Biochemist: The target is the flagellar basal body rod protein FlgB from Sphingomonadales: MDPISAALISKALDGLHLRATVIAENIANVNSRDFAPRKVSFEQELRAAATQGLGAIEGSRARILSLDPGTTDTAVRLDMEMADAAQTSTRYAALVDILGRQMQIHRAAIRGGQ

The starting nanobody, numbered sequentially along its chain, is: QVQLQESGGGLVQAGGSLRLSCAASGNTFSIDVTGWYRQAPGKEREFVASIFRDGRTIYADSVKGRFTISRDNAKNTVYLQMNSLKPEDTAVYYCAVFTFNGGGGFPIAVYWGQGTQVTVSS

A model of the two together, with the target as the first chain:
């Protein structure tokens, strides 16, 4: 795996991990009127950094945005958060699997060169 | 790791009742939320009801007053009692569990059952 692809995957994993943390907090506090839900943004920033090169990728950071709690129904908010949780978990697992296969190939090459 | 098995689906006339069961096995003490979802043909999966570890329940507006979610901790089973069923309730019903300390270091893990068909005839 080339260095740019590895950096992109590593940053995406960081962003997804932070997103999952924030979603868990939103779900735990879905009934609390004192709690402002939050969102994590990173994909557009990372995509832009990818056009600029490895340094920009490594310097990019996920951002946490506070949302206006508004008057959205609790069931609707919970549904949205739980759907986001499922998507985030799936995307994280897929990227970990990609890295795992690349590391397995790398380990086989190292051992063969003993 | 949590495994889920749904049961209790079937064919029922409009106005009838069914009780769905979601039996959990494996690392069940880590479950923070259990939810029911449904998916009708050609539609996106939609939320139906959930029950939290602390006993809080949340229902979609379309099922409030007709459906009741409950839990038997001794059996590690969550139930969905569905009353006053309508043809619009026809769907495959899935249970899902969410764990917030997500085994393996990830903050969330989600586990899905395979689904049980509910068909409501007019």
């Amino acid at each position: 795996m080339d260095p740019i692809s590895a950096a992109l995957i590593s940053k995406a994993l960081d962003g997804l991990h932070l997103r999952a943390t924030v979603i868990a907090e939103n779900i735990a506090n879905v009934n609390s009127r004192d709690f402002a839900p939050r969102k994590v943004s990173f994909e557009q920033e990372l995509r832009a950094a990818a056009t600029q090169g490895l340094g920009a990728i490594e310097g990019s950071r996920a951002r946490i945005l506070s949302l206006d709690p508004g008057t959205t129904d609790t069931a609707v908010r919970l549904d949205m958060e739980m759907a986001d949780a499922a998507q985030t978990s799936t995307r994280y697992a897929a990227l970990v699997d990609i890295l795992g296969r690349q590391m397995q190939i790398h380990r086989a090459a190292i051992r063969g060169g003993q | 790791q949590v495994q889920l098995q749904e049961s209790g689906g079937g064919l029922v006339q409009a106005g009838g009742s069914l009780r769905l069961s979601c039996a959990a096995s494996g690392n069940t003490f880590s479950i923070d939320v259990t939810g029911w979802y449904r998916q009708a043909p050609g539609k996106e999966r939609e939320f139906v009801a959930s029950i939290f570890r602390d006993g809080r329940t949340i229902y979609a507006d379309s099922v409030k007053g007709r459906f009741t979610i409950s839990r038997d901790n001794a059996k590690n089973t969550v139930y969905l009692q569905m009353n006053s069923l309508k043809p619009e309730d026809t769907a495959v019903y899935y249970c899902a569990v969410f764990t917030f300390n997500g085994g393996g270091g990830f903050p969330i893990a989600v586990y899905w059952g395979q689904g049980t068909q509910v068909t409501v005839s007019s």

Structural biologist: All the structures and binding outcomes here are computed predictions, not measurements.

Biochemist: Would the binder bind better or worse after Ile58Leu?

Structural biologist: Far worse, by prediction. Ile58, in CDR2, rests against the target's Ala75 and Leu78, and with leucine no reliable binding mode emerges. The two are equally hydrophobic but branch differently, so shape probably matters here. The starting design remains the running best.

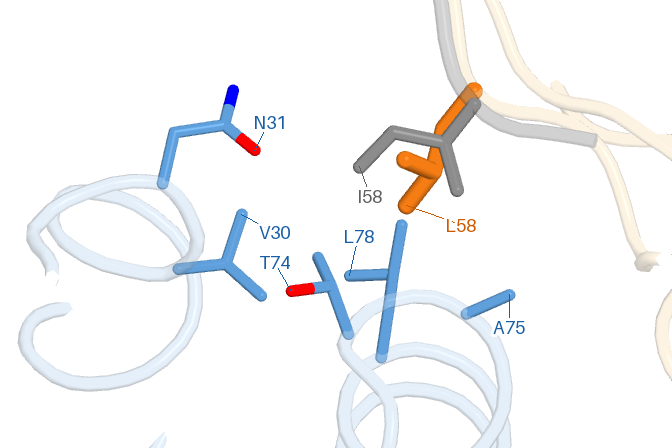
Ile58Leu is shown with the old side chain gray, the new one orange, and target residues, including Ala75 and Leu78, blue. Only one of the repeated predictions is pictured each time, with dashes for its possible hydrogen bonds; some don't hold up in repeat predictions, and the text doesn't count them.

Biochemist: Is Arg56Tyr + Ile58Val tolerated without loss of affinity?

Structural biologist: No, predicted affinity falls sharply, and the pair is dropped. These CDR2 substitutions remove the arginine that hydrogen-bonds to the target's Asn31 and shorten the side chain meeting its Ala75 and Leu78. Either could hurt, but the variant's placement is too uncertain to say which.

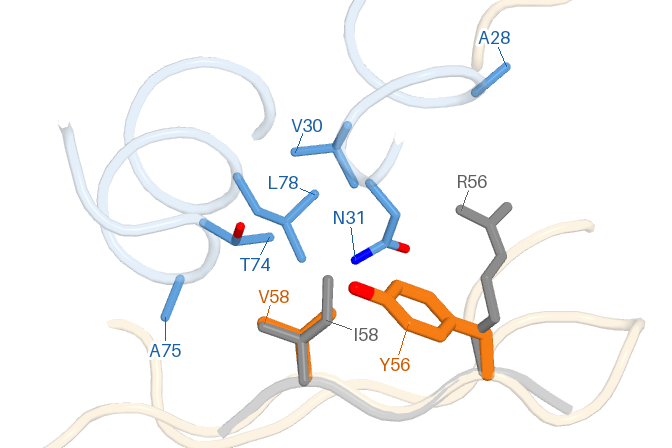
Arg56Tyr + Ile58Val is laid onto the earlier pose, near target Asn31, Ala75 and Leu78.

Biochemist: How does Phe100Arg + Phe106Leu look for binding?

Structural biologist: Promising: predicted binding improves, and this becomes the running best. In CDR3, Phe100 lies against the target's Ala24 and Ile27, whereas arginine finds no lasting partner. Leu106 keeps phenylalanine's contacts with target His17, Ala20, Ser89 and Tyr92, but loses Leu16.

Elsewhere, the binder's Phe47, Phe52 and Ile58 gain target Ala75, Val30 and Thr74 respectively, while its Pro107 and Ile108 lose target Thr21 and Ile23. The binder seems to settle differently, though this step cannot credit either substitution alone.

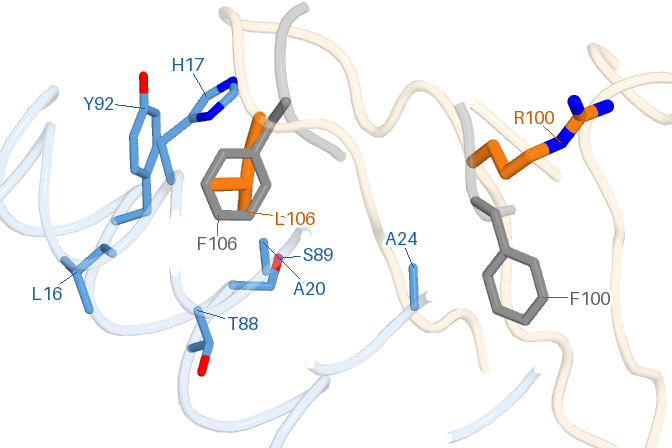
Phe100Arg + Phe106Leu is shown with target residues including His17, Ala20, Ala24 and Tyr92.

Biochemist: Would binding be better or worse after Phe98Tyr + Leu106Gln?

Structural biologist: Worse, the prediction says, so neither is kept. In CDR3, Tyr98 covers the same target residues as phenylalanine: Ala24, Ile27, Met82 and Ala85. Gln106 trades leucine's packing for a hydrogen bond to target Ser89. The binder's Pro107 and Ile108 gain contacts, but its Gly105 loses a backbone hydrogen bond to target His17. The cost may lie in that rearrangement or in bringing a hydroxyl to a nonpolar patch.

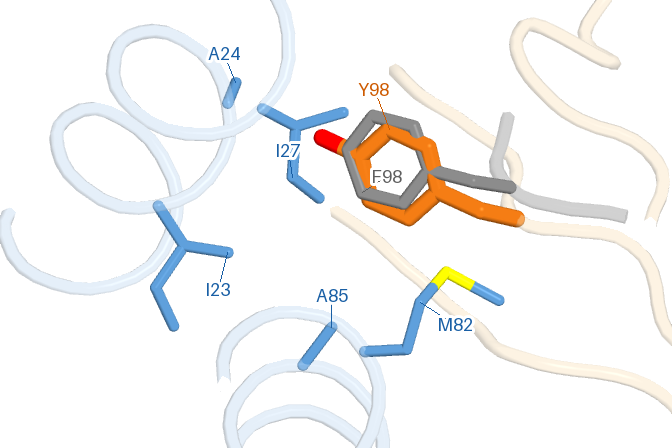
Phe98Tyr is shown with target Ile23, Ala24, Ile27, Met82 and Ala85.

Biochemist: Is Arg100Met tolerated without loss of affinity?

Structural biologist: No, a large loss is predicted, and arginine stays. Methionine reaches the target's Ala24 where arginine has no stable contact, and the binder's Ile108 picks up that alanine too. Added packing doesn't explain a loss; perhaps this position prefers a charged, water-friendly side chain.

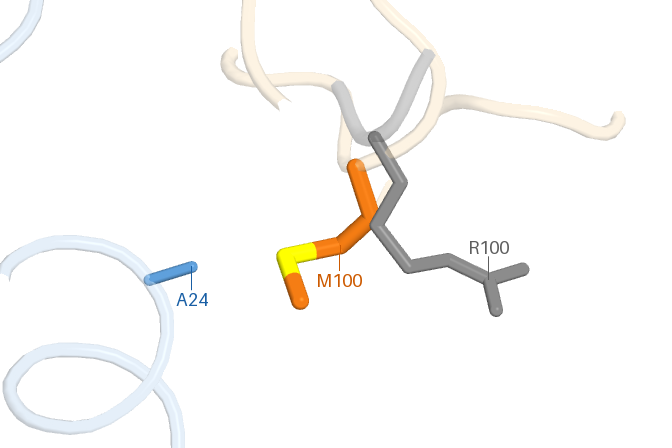
Arg100Met is shown beside target Ala24.

Biochemist: How does Tyr59Ile look for binding?

Structural biologist: Poor; computed binding deteriorates greatly, so tyrosine is retained. This CDR2 residue only grazes the target's Ala75, yet the isoleucine variant cannot be placed reliably. So faint a contact explains little, and the ring may instead support the nanobody's own structure.

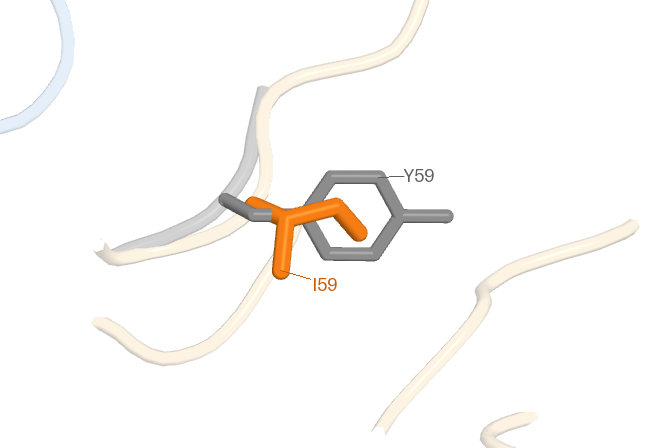
Tyr59Ile is laid onto the earlier pose, with no target residue close enough to draw.

Biochemist: Would it bind better or worse with Ile58Gln + Pro107Lys?

Structural biologist: Far worse, as modelled, and both are discarded. In the running best, Ile58 meets the target's Thr74 and Ala75, and Pro107 in CDR3 meets its His17 and Ala20. The variant has no clear pose. Polarity at 58, or a flexible, charged residue replacing rigid proline, could each be responsible.

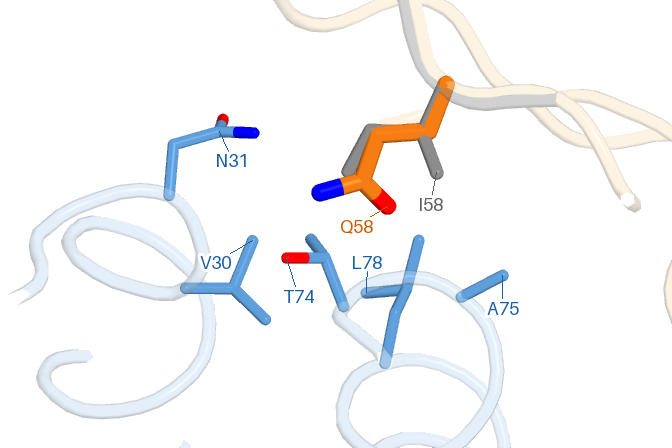
Ile58Gln is overlaid on the earlier pose, near target Thr74, Ala75 and Leu78.

Biochemist: Can the binder take Arg56Met + Leu106Thr without losing affinity?

Structural biologist: No, expected affinity drops steeply, and the running best stands. Its Arg56 hydrogen-bonds to the target's Asn31 and Ala28 backbone, which methionine's side chain cannot replicate. Threonine also offers less nonpolar surface to the target patch around Ala20 and Tyr92. The new contacts are uncertain, and the two effects can't be separated.

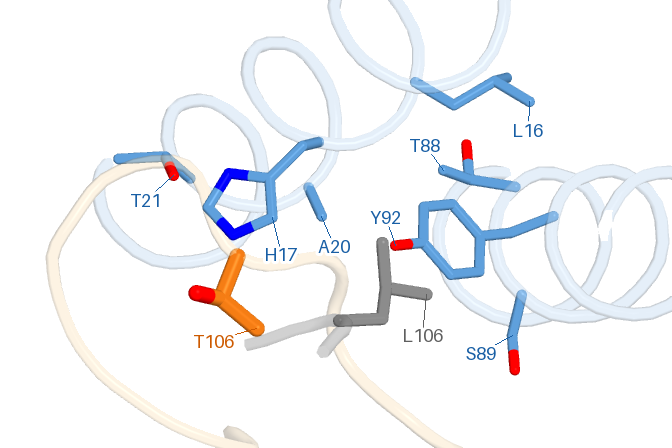
Leu106Thr is overlaid on the earlier pose, near target His17, Ala20, Ser89 and Tyr92.

Biochemist: How does Gly105Tyr look?

Structural biologist: Poor; predicted binding is much weaker, so glycine stays. Tyrosine reaches from CDR3 to the target's Tyr92 and Val96, but the backbone hydrogen bond to target His17 disappears. Glycine may permit a loop shape that is worth more than the new packing.

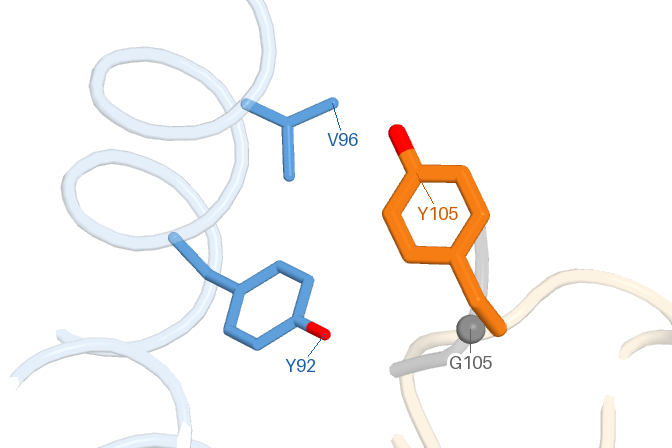
Gly105Tyr is shown with target Tyr92 and Val96.

Biochemist: Better or worse after Pro107Thr + Ile108Trp?

Structural biologist: Far worse in the prediction, and the pair is set aside. The original CDR3 residues sit against the target's His17, Ala20 and Ala85, while the variant has no dependable pose. Tryptophan may be too bulky for that close approach, or losing proline may loosen the loop.

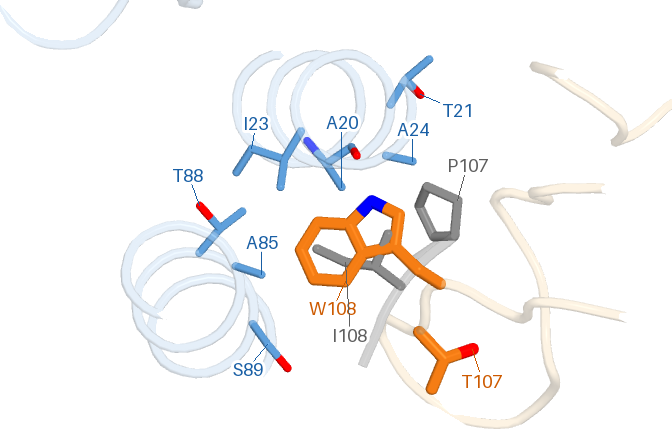
Pro107Thr + Ile108Trp is shown with target residues including Ala20, Ala24 and Ala85.

Biochemist: Is Phe52Glu + Pro107Val tolerated?

Structural biologist: No, much of the computed affinity is lost, and neither carries forward. Phe52 in CDR2 covers the target's Ile27, Val30 and Leu78, a greasy patch that should suit a carboxylate badly. But valine also replaces the proline facing target His17 and Ala20, and without a trustworthy pose the cause stays open.

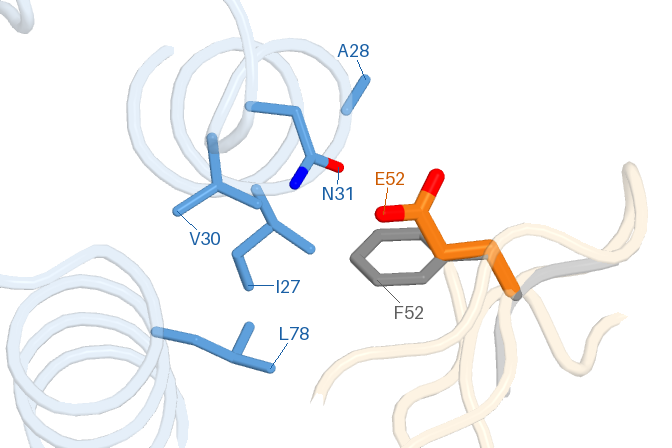
Phe52Glu is laid onto the earlier pose, near target Ile27, Val30 and Leu78.

Biochemist: How does Ile58Leu look in the current running best?

Structural biologist: Poor; modelled binding deteriorates severely, so isoleucine remains. Here it touches the target's Thr74 and Ala75, and leucine again leaves the complex ill defined. The same result in two backgrounds suggests that the site favors isoleucine's particular shape.

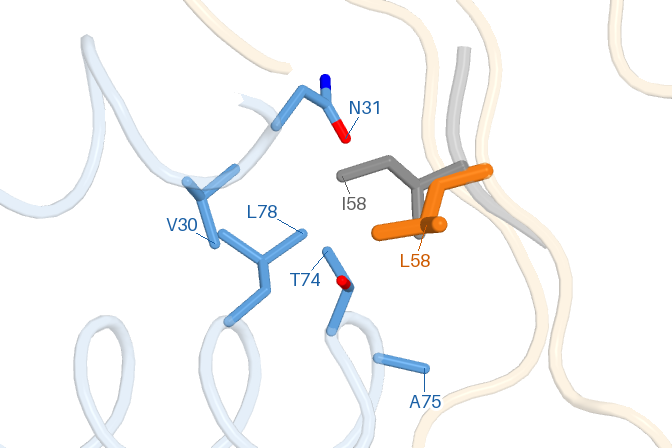
Ile58Leu is shown with target Val30, Asn31, Thr74, Ala75 and Leu78.

Biochemist: Would the binder do better or worse with Ile108Val?

Structural biologist: Worse, going by the prediction, so it isn't kept. Isoleucine spans the target's Ala20 and Ala85, while valine touches its Ala20 and Ala24. One carbon shorter, it apparently no longer bridges the two helices.

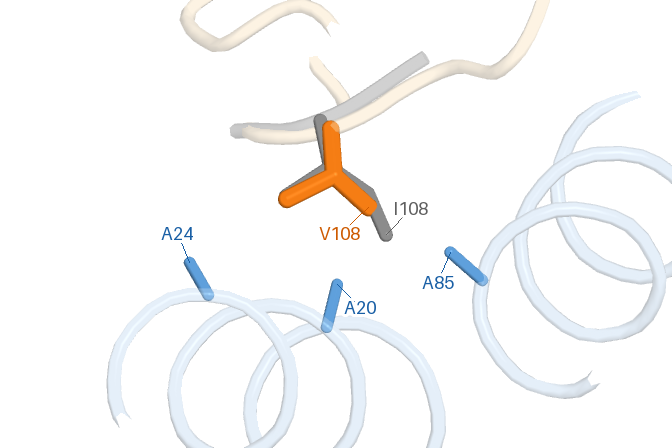
Ile108Val is shown with target Ala20, Ala24 and Ala85.

Biochemist: Is Val97Pro + Pro107Thr tolerated without loss of affinity?

Structural biologist: No, the predicted loss is large, and the running best is unchanged. Val97, at the base of CDR3, only brushes the target's Met82, but proline there could distort the backbone. Threonine meanwhile removes the ring lying against target His17 and Ala20. No convincing pose emerges, and either change could be the cause.

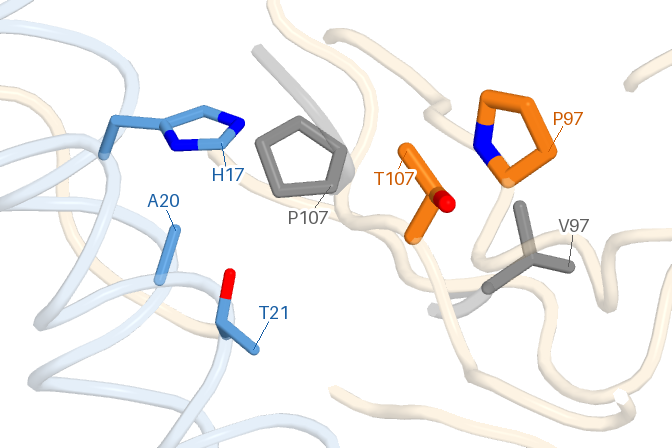
Val97Pro + Pro107Thr is shown with target His17, Ala20 and Thr21.

Biochemist: How does Leu106Phe look for binding?

Structural biologist: Promising: computed binding improves, making this the running best, with Arg100 retained. The restored phenylalanine keeps leucine's contacts with the target's His17, Ala20, Ser89 and Tyr92, and adds its Leu16 and Thr88. In this loop arrangement, the broad ring may fit between the helices better than leucine does.

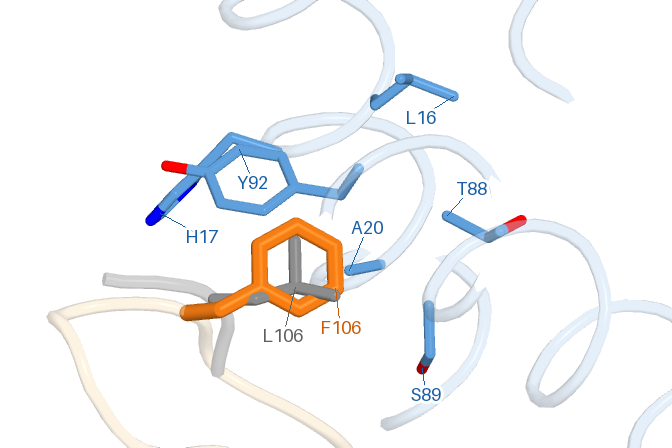
Leu106Phe is shown with target Leu16, His17, Ala20, Thr88, Ser89 and Tyr92.

Biochemist: Would it bind better or worse after Phe106Ser?

Structural biologist: Neither, it is expected to be similar, and the running best keeps phenylalanine. Serine touches only the target's Tyr92, and the binder's Gly105 loses its bond to target His17. However, binder Pro107 gains target Tyr92, and the backbone of binder Ile108 hydrogen-bonds to target Ser89. The loop seems to compensate, so size at 106 isn't the whole story.

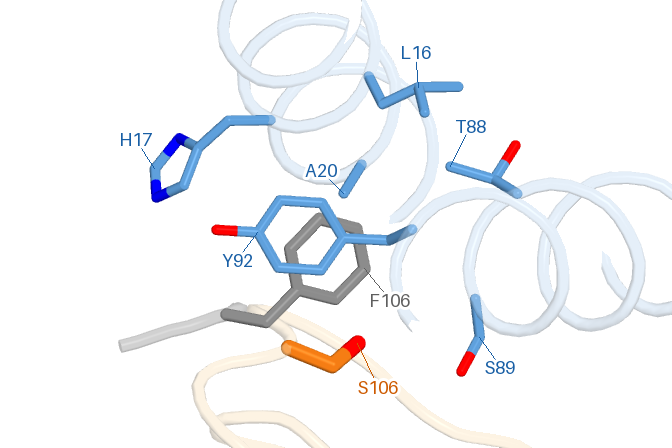
Phe106Ser is shown with target residues including His17, Ser89 and Tyr92.

Biochemist: Is Phe52Glu + Phe106Trp tolerated without loss of affinity?

Structural biologist: No, predicted affinity falls a long way, and the pair is rejected. Trp106 keeps phenylalanine's contacts and adds a hydrogen bond to target Ser89. Glu52 gives up the target's Ile27, Val30 and Leu78 to hydrogen-bond with its Asn31, while the binder's Arg56 loses its bonds to target Ala28 and Asn31. That points toward glutamate, although neither substitution is tested alone.

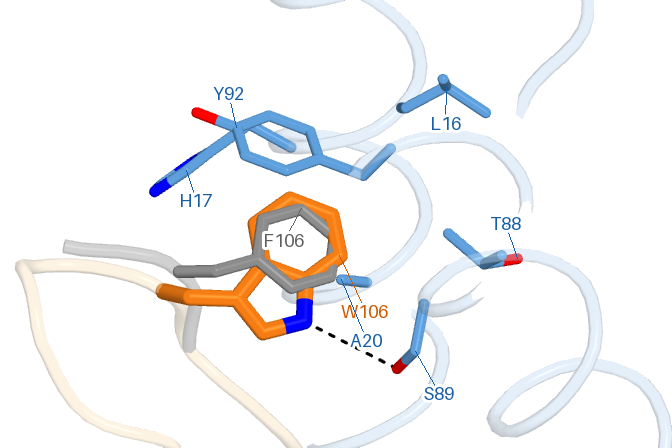
Phe106Trp is shown with target Leu16, His17, Ala20, Thr88, Ser89 and Tyr92.

Biochemist: Which design is best overall?

Structural biologist: The one carrying only Phe100Arg: QVQLQESGGGLVQAGGSLRLSCAASGNTFSIDVTGWYRQAPGKEREFVASIFRDGRTIYADSVKGRFTISRDNAKNTVYLQMNSLKPEDTAVYYCAVFTRNGGGGFPIAVYWGQGTQVTVSS

It is predicted to bind far better than the start, with a confidently modelled interface. Since position 106 is phenylalanine again, the gain belongs to Arg100. Its only target contact in this design is Ala24, which doesn't explain so large an effect.

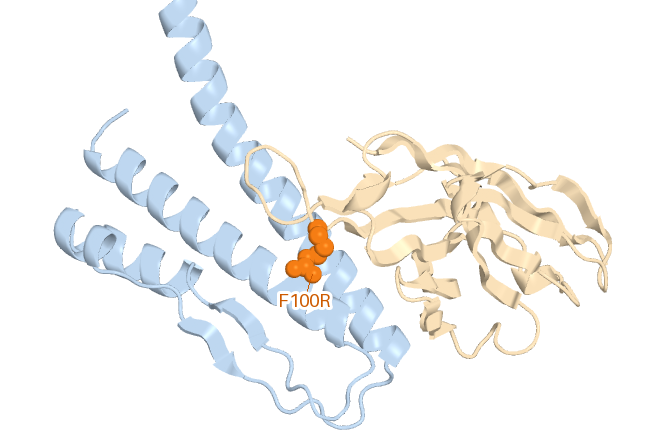
The whole final complex has the target pale blue, the binder pale orange and Phe100Arg as orange spheres.

Biochemist: So what does this target want from a binder?

Structural biologist: The predictions favor well-fitted nonpolar side chains across its helices. On the binder, that means Phe52 over target Ile27, Val30 and Leu78, isoleucine specifically at 58, and Ile108 bridging target Ala20 and Ala85. The binder's Phe98, Val110 and framework Phe47 extend that surface, while its Arg56 and Gly105 supply hydrogen bonds. Position 100 does better with arginine than with phenylalanine or methionine. At 106, phenylalanine beats leucine, though serine does about as well as phenylalanine.

They disfavor leucine at 58, isoleucine at 59, tyrosine at 105 and shortening 108. Designs that put a charge at 52 or replace Arg56 or Pro107 also fare badly, but those changes only appear in pairs. Extra contacts alone are no guide to better predicted binding.